The target is a bacterial HicA family toxin from a type II toxin-antitoxin system.

Target sequence: MMRSKHPNKELEAAIRYAELHGWTVHMRPRGKTWGILVCPIKEHGNHLKSIHATPGRPENRAREIRRLVDRCKTETP

Starting minibinder sequence: SNRRLVRRMLRALREVVATNPDPKVRREARELLDFMESPEARRKAAEPEFGPVLGIMLRVATRQLRSPKVTADQVANLHEVFADFFQ

Predicted structure:
Amino acid sequence: MMRSKHPNKELEAAIRYAELHGWTVHMRPRGKTWGILVCPIKEHGNHLKSIHATPGRPENRAREIRRLVDRCKTETP
Amino acid sequence: SNRRLVRRMLRALREVVATNPDPKVRREARELLDFMESPEARRKAAEPEFGPVLGIMLRVATRQLRSPKVTADQVANLHEVFADFFQ
């Protein structure tokens, strides 16, 4: 089942990176929040990251997502 | 239902406010609790449009709040995520 793509290409790429590493994406129909990312690891308390529909600095938001996904891979309970 | 999940999150927040040893965590939890109990947040939480995604958010938030490792930054992030979601 395909989800809608984020309109910003850099954010879409970062979201796909998160999905590749087991994160789930849950979309909101409209509003400030485009969707949320939830990490797969219950022991971390499931990292929860809001993704805005029209971020002011999308490159920074995409970098933050990639860093969070990478950090999640190295965290231990 | 989301109503039951909201009650669980509020209970977890009250426990953090009452018992967490870190005053920064207690302060952030109080602010989130006050937000979630506000009339606007309660009204938004009842909207069926939010149903499935809000349920996931509520379950994840409750798990984080029940962890003895919860940090003030995590609680502040929850506040931001819920406030943004209801806009």
């Amino acid at each position: 089942m395909m989800r809608s793509k984020h309109p910003n290409k850099e954010l879409e790429a970062a979201i796909r990176y998160a999905e590749l590493h087991g994160w789930t994406v849950h979309m909101r129909p409209r509003g400030k929040t485009w969707g949320i990312l939830v990490c797969p690891i219950k022991e971390h308390g499931n990292h929860l990251k809001s993704i805005h529909a029209t971020p002011g600095r999308p490159e920074n938001r995409a970098r933050e997502i990639r860093r969070l996904v990478d950090r999640c891979k190295t965290e231990t309970p | 239902s989301n109503r039951r999940l909201v009650r669980r999150m509020l209970r977890a927040l009250r426990e953090v406010v009452a018992t967490n040893p870190d005053p920064k965590v207690r302060r952030e939890a109080r602010e989130l609790l006050d937000f979630m109990e506000s009339p606007e947040a309660r009204r938004k939480a009842a909207e069926p449009e939010f149903g499935p995604v809000l349920g996931i958010m509520l379950r994840v938030a409750t798990r984080q709040l029940r962890s003895p490792k919860v940090t003030a930054d995590q609680v502040a992030n929850l506040h931001e995520v819920f406030a943004d979601f209801f806009q």

The structures and binding effects described here are all predicted by computation, and none has been measured.

Once F85E is made in helix 5 of the starting design, the binder is predicted to grip the target more loosely. The binder's Phe85 lies against the target's Arg28 and Thr33 and makes a backbone hydrogen bond to Arg28. Glutamate trades these for a salt bridge with Arg28, while the binder's Asp84 and Gln87 lose their hold on the target's Lys32. The charge pair apparently cannot replace a ring that supports this target loop. The starting design remains the running best.

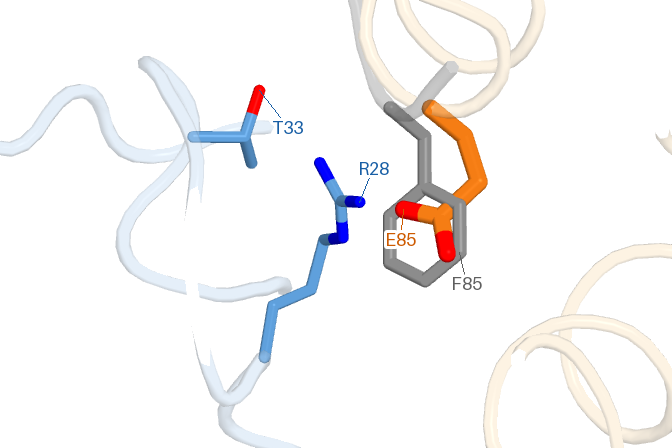
F85E beside the target's Arg28 and Thr33, with the old side chain gray, the new one orange and target residues blue. These views use one predicted model apiece and draw its polar contacts as dashes; the text goes by what most predictions agree on, which may be fewer bonds.

With V53Q, in helix 4, the predicted affinity of the binder for the target falls. Val53 rests on His26, in a target strand, but the glutamine mutant cannot be placed on the target with confidence, so its contacts are unknown. A long, flexible polar chain may be a poor substitute for a compact branched one. Val53 stays.

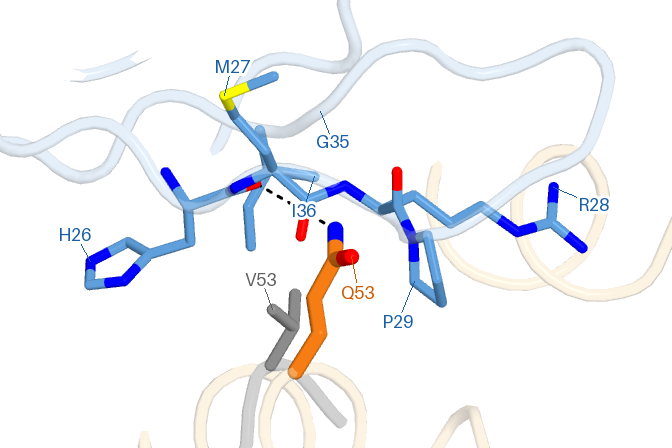
V53Q with the target's His26, Met27, Arg28 and Ile36.

The modelled grip of the mutant carrying V60I and Q64M, both in helix 4, loosens. Ile60 keeps valine's contacts with the target's Asn46 and Leu48 and also reaches Val38. However, Gln64 hydrogen-bonds to the backbone of the target's Gly45 and Asn46, which a methionine side chain cannot do, and Met64 only grazes them. The binder's Arg63 also loses its hydrogen bond to Asn46, though Asp84 gains contact with the target's His52. The lost polar bonds are a likely cost, but the swaps are not separated, and neither is kept.

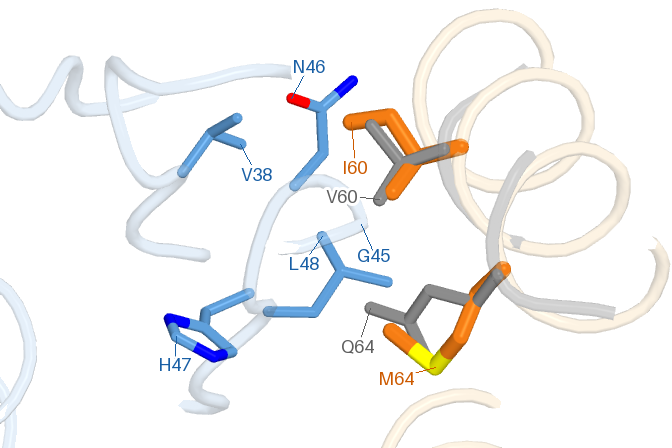
V60I and Q64M with the target's Val38, Gly45, Asn46 and Leu48.

Once F50E in helix 4 and N77F in helix 5 are made, the binder is expected to hold the target more loosely than the running best does. Phe50 leans on the target's Arg28, and Asn77 hydrogen-bonds to the backbone of the target's Leu48. The mutant has no reliable bound structure. One swap removes a nonpolar surface and the other a hydrogen-bonding amide, so either could be responsible. Both are dropped.

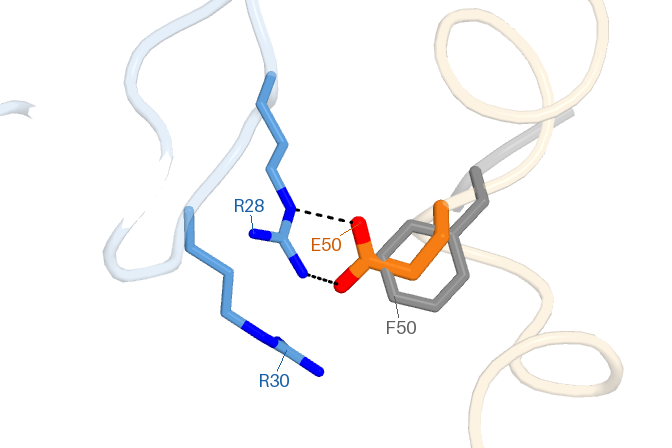
F50E near the target's Arg28 and Arg30.

With E49P, the computed affinity stays about where it was. Glu49, in helix 4, only brushes the target's Pro29 and Arg30, and proline still brushes Pro29. Proline often disrupts helices, but this spot seems to tolerate it, and the glutamate apparently contributes little. The running best is unchanged.

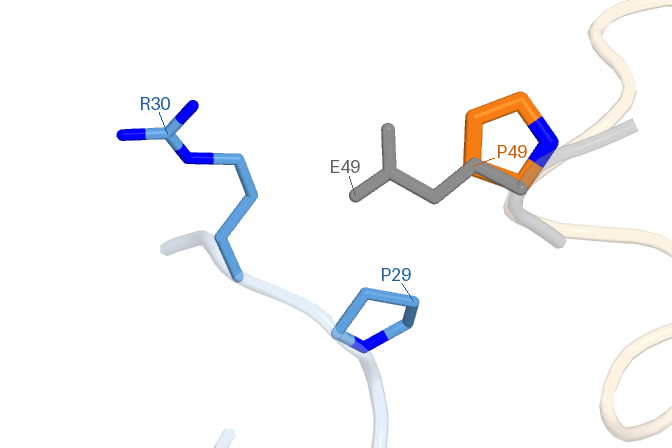
E49P next to the target's Pro29 and Arg30.

The predicted grip of the mutant with V53F in helix 4 and L78R in helix 5 loosens sharply. In the running best, Val53 meets the target's His26, while Leu78 hardly reaches the target's Leu48. No trustworthy pose emerges for the mutant. Phenylalanine may be too bulky for the space beside His26, or arginine may put a charge where the binder's own fold needs a nonpolar residue. Neither swap is carried forward.

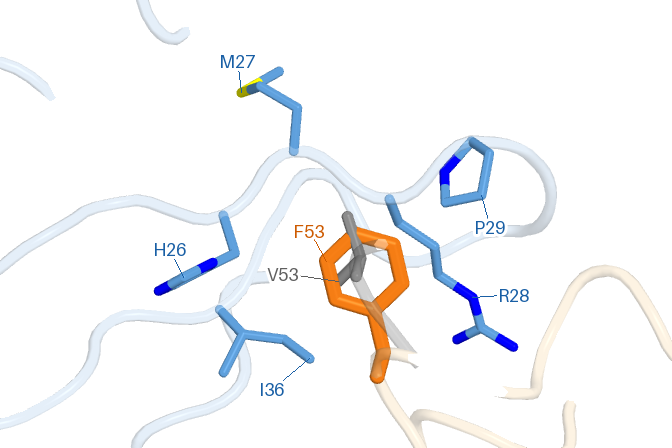
V53F among the target's His26, Met27, Arg28, Pro29 and Ile36.

Once N77I and D84Q are made in helix 5, the binder is predicted to grip far more loosely than the running best does. Asn77 bonds to the backbone of the target's Leu48, while Asp84 forms a salt bridge with the target's Lys32, a hydrogen bond to His52 and a backbone hydrogen bond to Thr33. The mutant's placement is uncertain. Isoleucine has no polar group and glutamine has no charge, so the pair plausibly weakens anchors at separate points along the helix. Both are discarded.

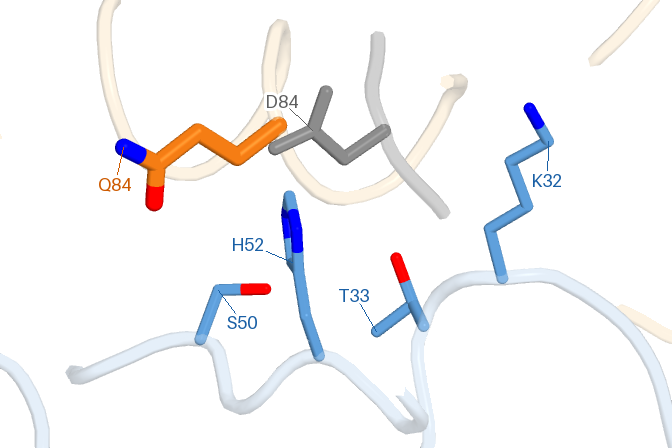
D84Q with the target's Lys32, Thr33, Ser50 and His52.

With V17I in helix 1 and V53T in helix 4, the predicted affinity rises. Neither valine nor isoleucine at 17 has a lasting contact with the target. Thr53 keeps valine's branched shape and its seat on the target's His26, and adds a hydrogen bond to the backbone of Met27. That bond is the likeliest source of the gain, although an indirect effect of Ile17 cannot be excluded. The gain comes even though the binder's Lys44 now lies near the target's Arg28, a like charge. This mutant becomes the running best.

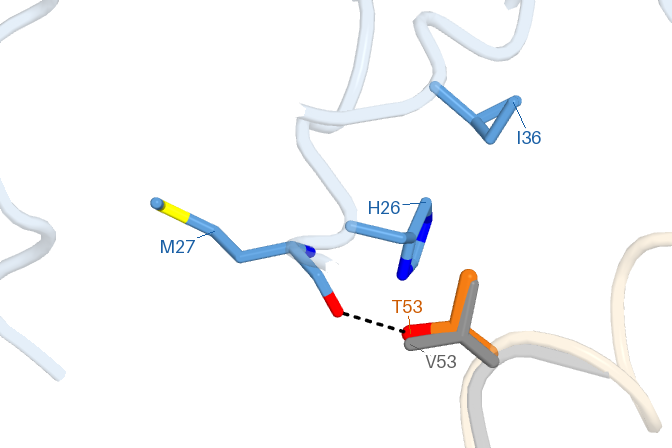
V53T with the target's His26, Met27 and Ile36.

The computed grip of the mutant with L58A in helix 4 and V81F in helix 5 loosens. Position 58 stays off the target with either residue. Val81 sits against the target's Leu48 and Ser50, and phenylalanine spreads further, to Ile36 and Lys49. Other contacts appear, including a salt bridge from the binder's Glu49 to the target's Arg30. Yet the binder's Asn77 loses its bond to the Leu48 backbone, and Phe85 its backbone bond to Thr33. The ring may displace helix 5, or alanine may weaken the binder's fold. Neither swap is kept.

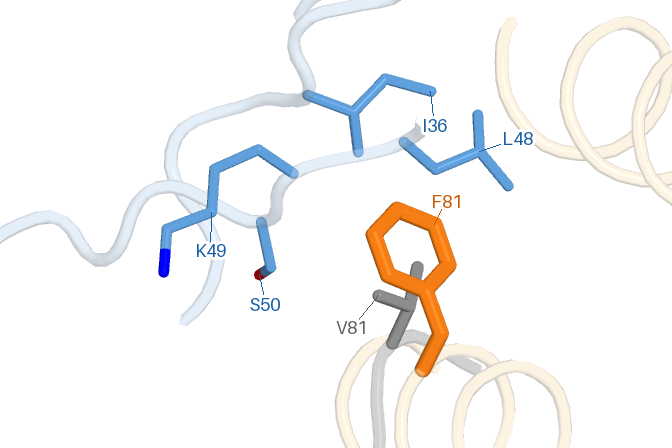
V81F against the target's Ile36, Leu48, Lys49 and Ser50.

Once F50L in helix 4 and S67Q in the following loop are made, the binder is expected to grip more tightly than the running best does. Phe50 touches the target's Arg28 and Pro29, whereas leucine keeps only Arg28. Gln67 reaches the target's His44, with which serine makes no regular contact, and the binder's Thr53 now also meets the target's Ile36. The smaller leucine may let helix 4 settle better, or the longer glutamine may add useful surface. Both swaps enter the running best.

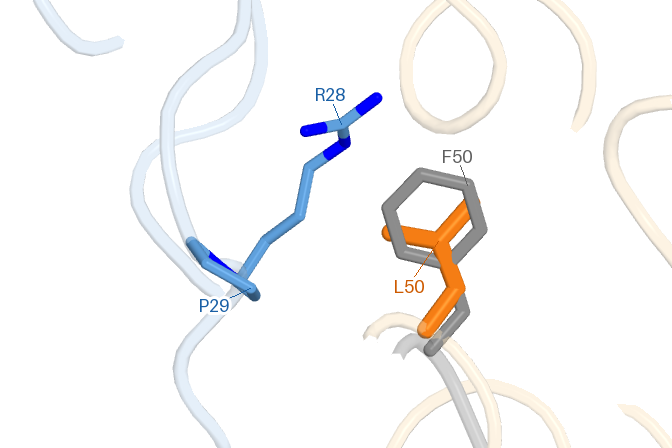
F50L beside the target's Arg28 and Pro29.

With V81F alone, the modelled affinity falls. The ring again extends valine's footprint to the target's Ile36 and Lys49, and the binder's Asp84 gains hydrogen bonds to Thr33 and Ser50. Again Asn77 loses its bond to the Leu48 backbone and Phe85 its backbone bond to Thr33, and Asp84 also lies less snugly against Lys32. This swap is therefore costly without L58A, probably because its bulk shifts the anchors on either side. Val81 stays.

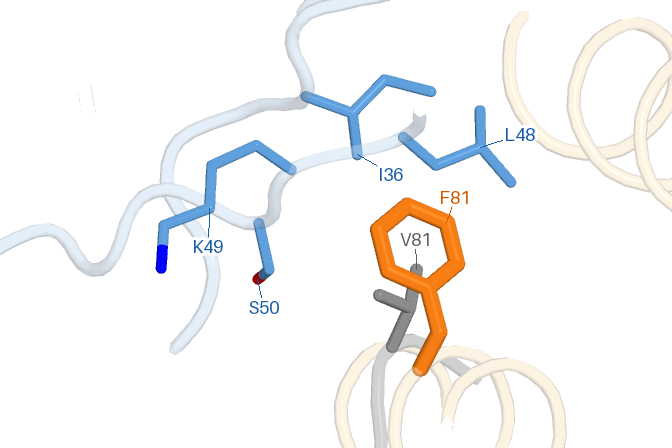
V81F with the target's Ile36, Leu48, Lys49 and Ser50.

The predicted grip of the Q67S mutant neither tightens nor loosens appreciably. Restoring serine to this binder loop removes the contact with the target's His44, so that contact seems dispensable. This points to F50L as the main source of the earlier gain. The running best keeps Gln67.

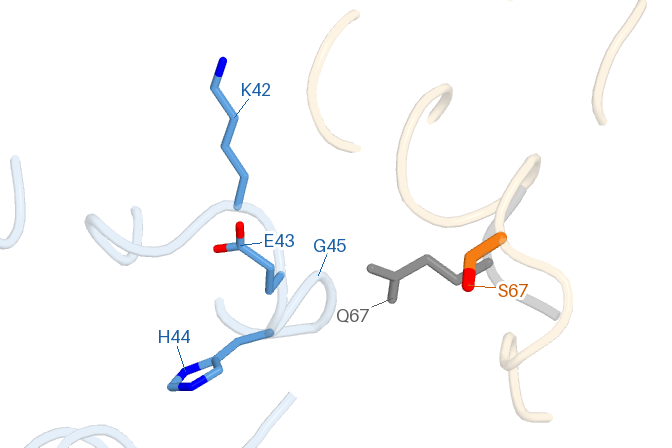
Q67S near the target's Lys42, Glu43, His44 and Gly45.

Once F85H is made, the binder is predicted to hold the target far more loosely than the running best does. Histidine retains the packing and backbone bond with the target's Arg28 but loses both with Thr33. Elsewhere, the binder's Arg63, Val81 and Asp84 lose packing against the target's Gly45, Ser50 and Lys32, respectively. Both histidine and glutamate at 85 give up Thr33, which suggests that this site needs a large nonpolar ring. Phe85 is retained.

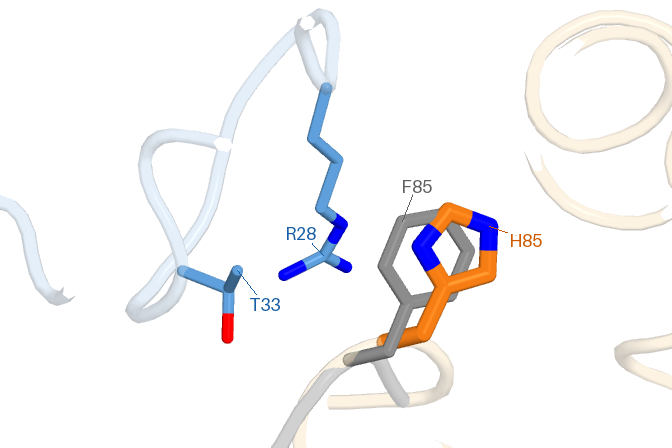
F85H with the target's Arg28 and Thr33.

With T53N and L78W, the expected affinity falls steeply. Thr53 fits against the target's His26 and Ile36 and bonds to the Met27 backbone, while Leu78 only skims the target's Leu48. The prediction settles on no dependable pose for the mutant. Asparagine can form hydrogen bonds but lacks threonine's shape and methyl group, and tryptophan may crowd the binder's helices. Both swaps at 78 have come with a swap at 53, so their own effects remain unknown. The running best stands.

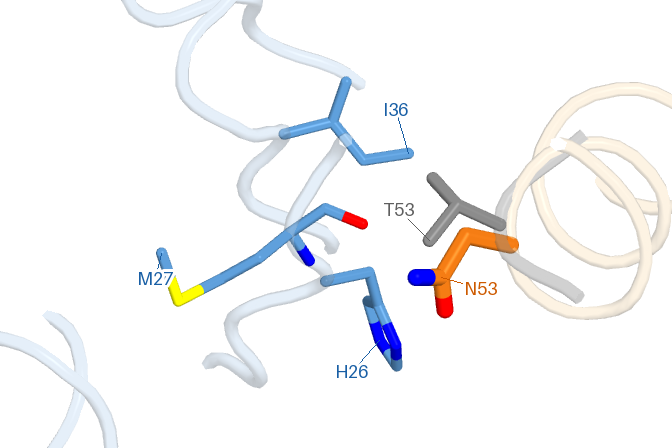
T53N, with the mutant laid onto the earlier design's pose, beside the target's His26, Met27 and Ile36.

The modelled grip of the mutant with the loop swaps Q67S and K69N is essentially unchanged. Ser67 gives up the target's His44, and Asn69 gives up the faint contact that lysine has with the target's Pro77. This binder loop appears to add little to the interface, and neither swap is adopted.

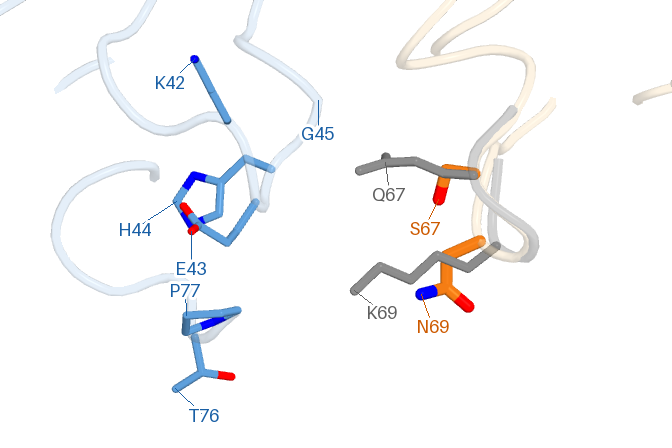
Q67S and K69N with the target's His44, Gly45, Thr76 and Pro77.

Once V60T is made, the binder is predicted to grip about as tightly as the running best does. Threonine sits against the target's Asn46 and Leu48 just as valine does. Shape seems to matter more than polarity here, and unlike at position 53, the hydroxyl finds no hydrogen-bond partner on the target. Val60 is kept.

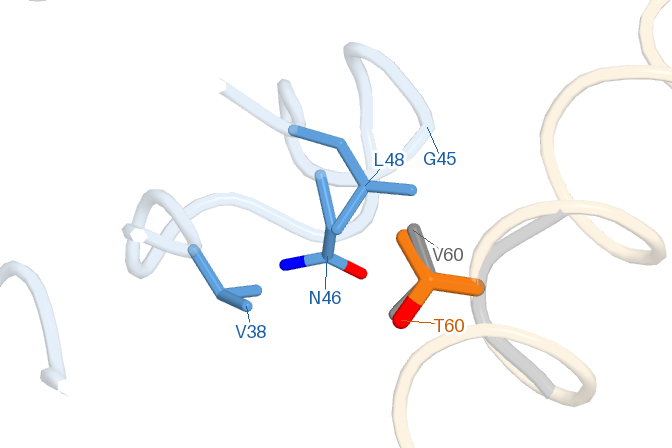
V60T with the target's Val38, Gly45, Asn46 and Leu48.

With E31D in helix 2 and L50F in helix 4, the computed affinity falls. Position 31 stays away from the target, and phenylalanine at 50 leans on the target's Arg28 as leucine does. The binder's Lys44 even loses its like-charge proximity to Arg28, so the contacts do not explain the decline. It agrees with the earlier evidence for leucine at 50, although aspartate, a poorer helix former than glutamate, may contribute. Both swaps are dropped.

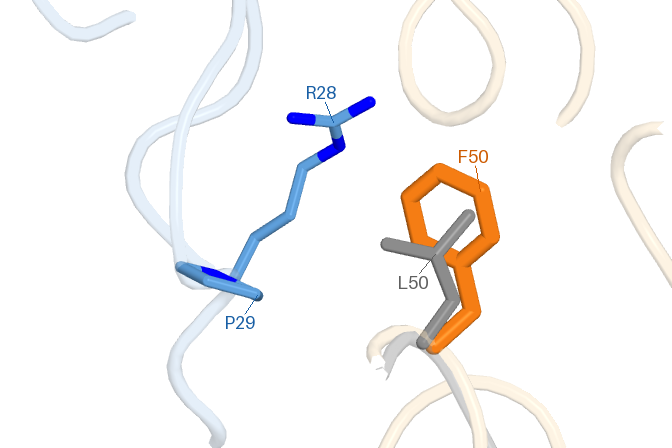
L50F next to the target's Arg28 and Pro29.

The predicted grip of the I56V mutant tightens. Valine is one carbon smaller than isoleucine and still rests on the target's His26 from helix 4. The only other change is that the binder's Asp84 loses packing against the target's His52, so the contacts offer no clear reason for the gain. Perhaps the shorter side chain lets the helix sit more comfortably. This mutant becomes the running best.

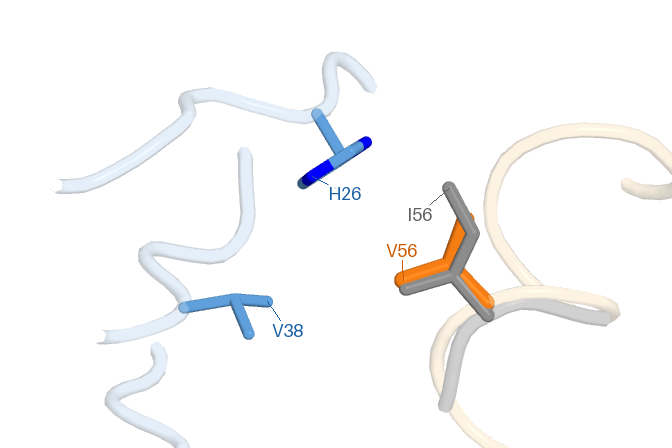
I56V with the target's His26 and Val38.

The best design overall carries V17I, F50L, T at position 53 from V53T, I56V and S67Q. It is predicted to bind far better than the starting design, and its interface is modelled with confidence.

Final sequence: SNRRLVRRMLRALREVIATNPDPKVRREARELLDFMESPEARRKAAEPELGPTLGVMLRVATRQLRQPKVTADQVANLHEVFADFFQ

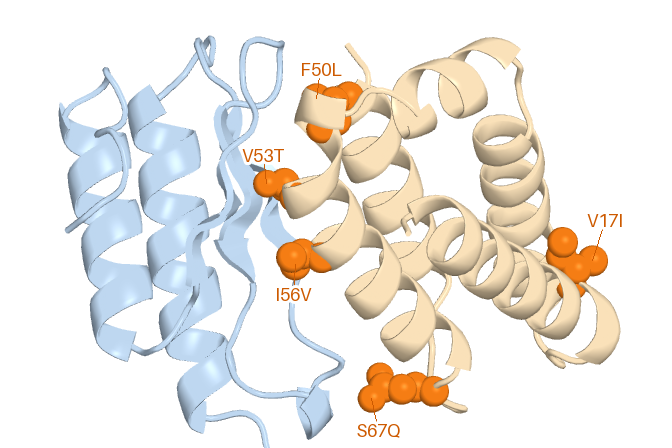
The whole final complex, with the target pale blue, the binder pale orange and side chains that differ from the start as orange spheres.

Against this target, the predictions favor an interface carried by binder helices 4 and 5, with modest side chains along the target's strands. On helix 4, that means leucine at 50 against Arg28, valine at 56 against His26, and probably threonine at 53, which also bonds to the Met27 backbone. Met57, never varied, covers the target's Ile36, and position 60 accepts valine or threonine over Leu48. Arg63 and Gln64 supply hydrogen bonds to the target's Gly45 and Asn46 loop.

On helix 5, the predictions favor a small nonpolar residue at 81 and phenylalanine at 85, against the target's Arg28 and Thr33. Asn77, bonded to the target's Leu48 backbone, and Asp84, paired with its Lys32, look worth keeping, though each was changed only alongside another swap. Binder positions 49, 67 and 69 appear tolerant. The predictions argue against glutamine at 53, phenylalanine at 81 and polar replacements for Phe85, and more generally against gaining contact area or a salt bridge at the expense of existing packing and backbone hydrogen bonds.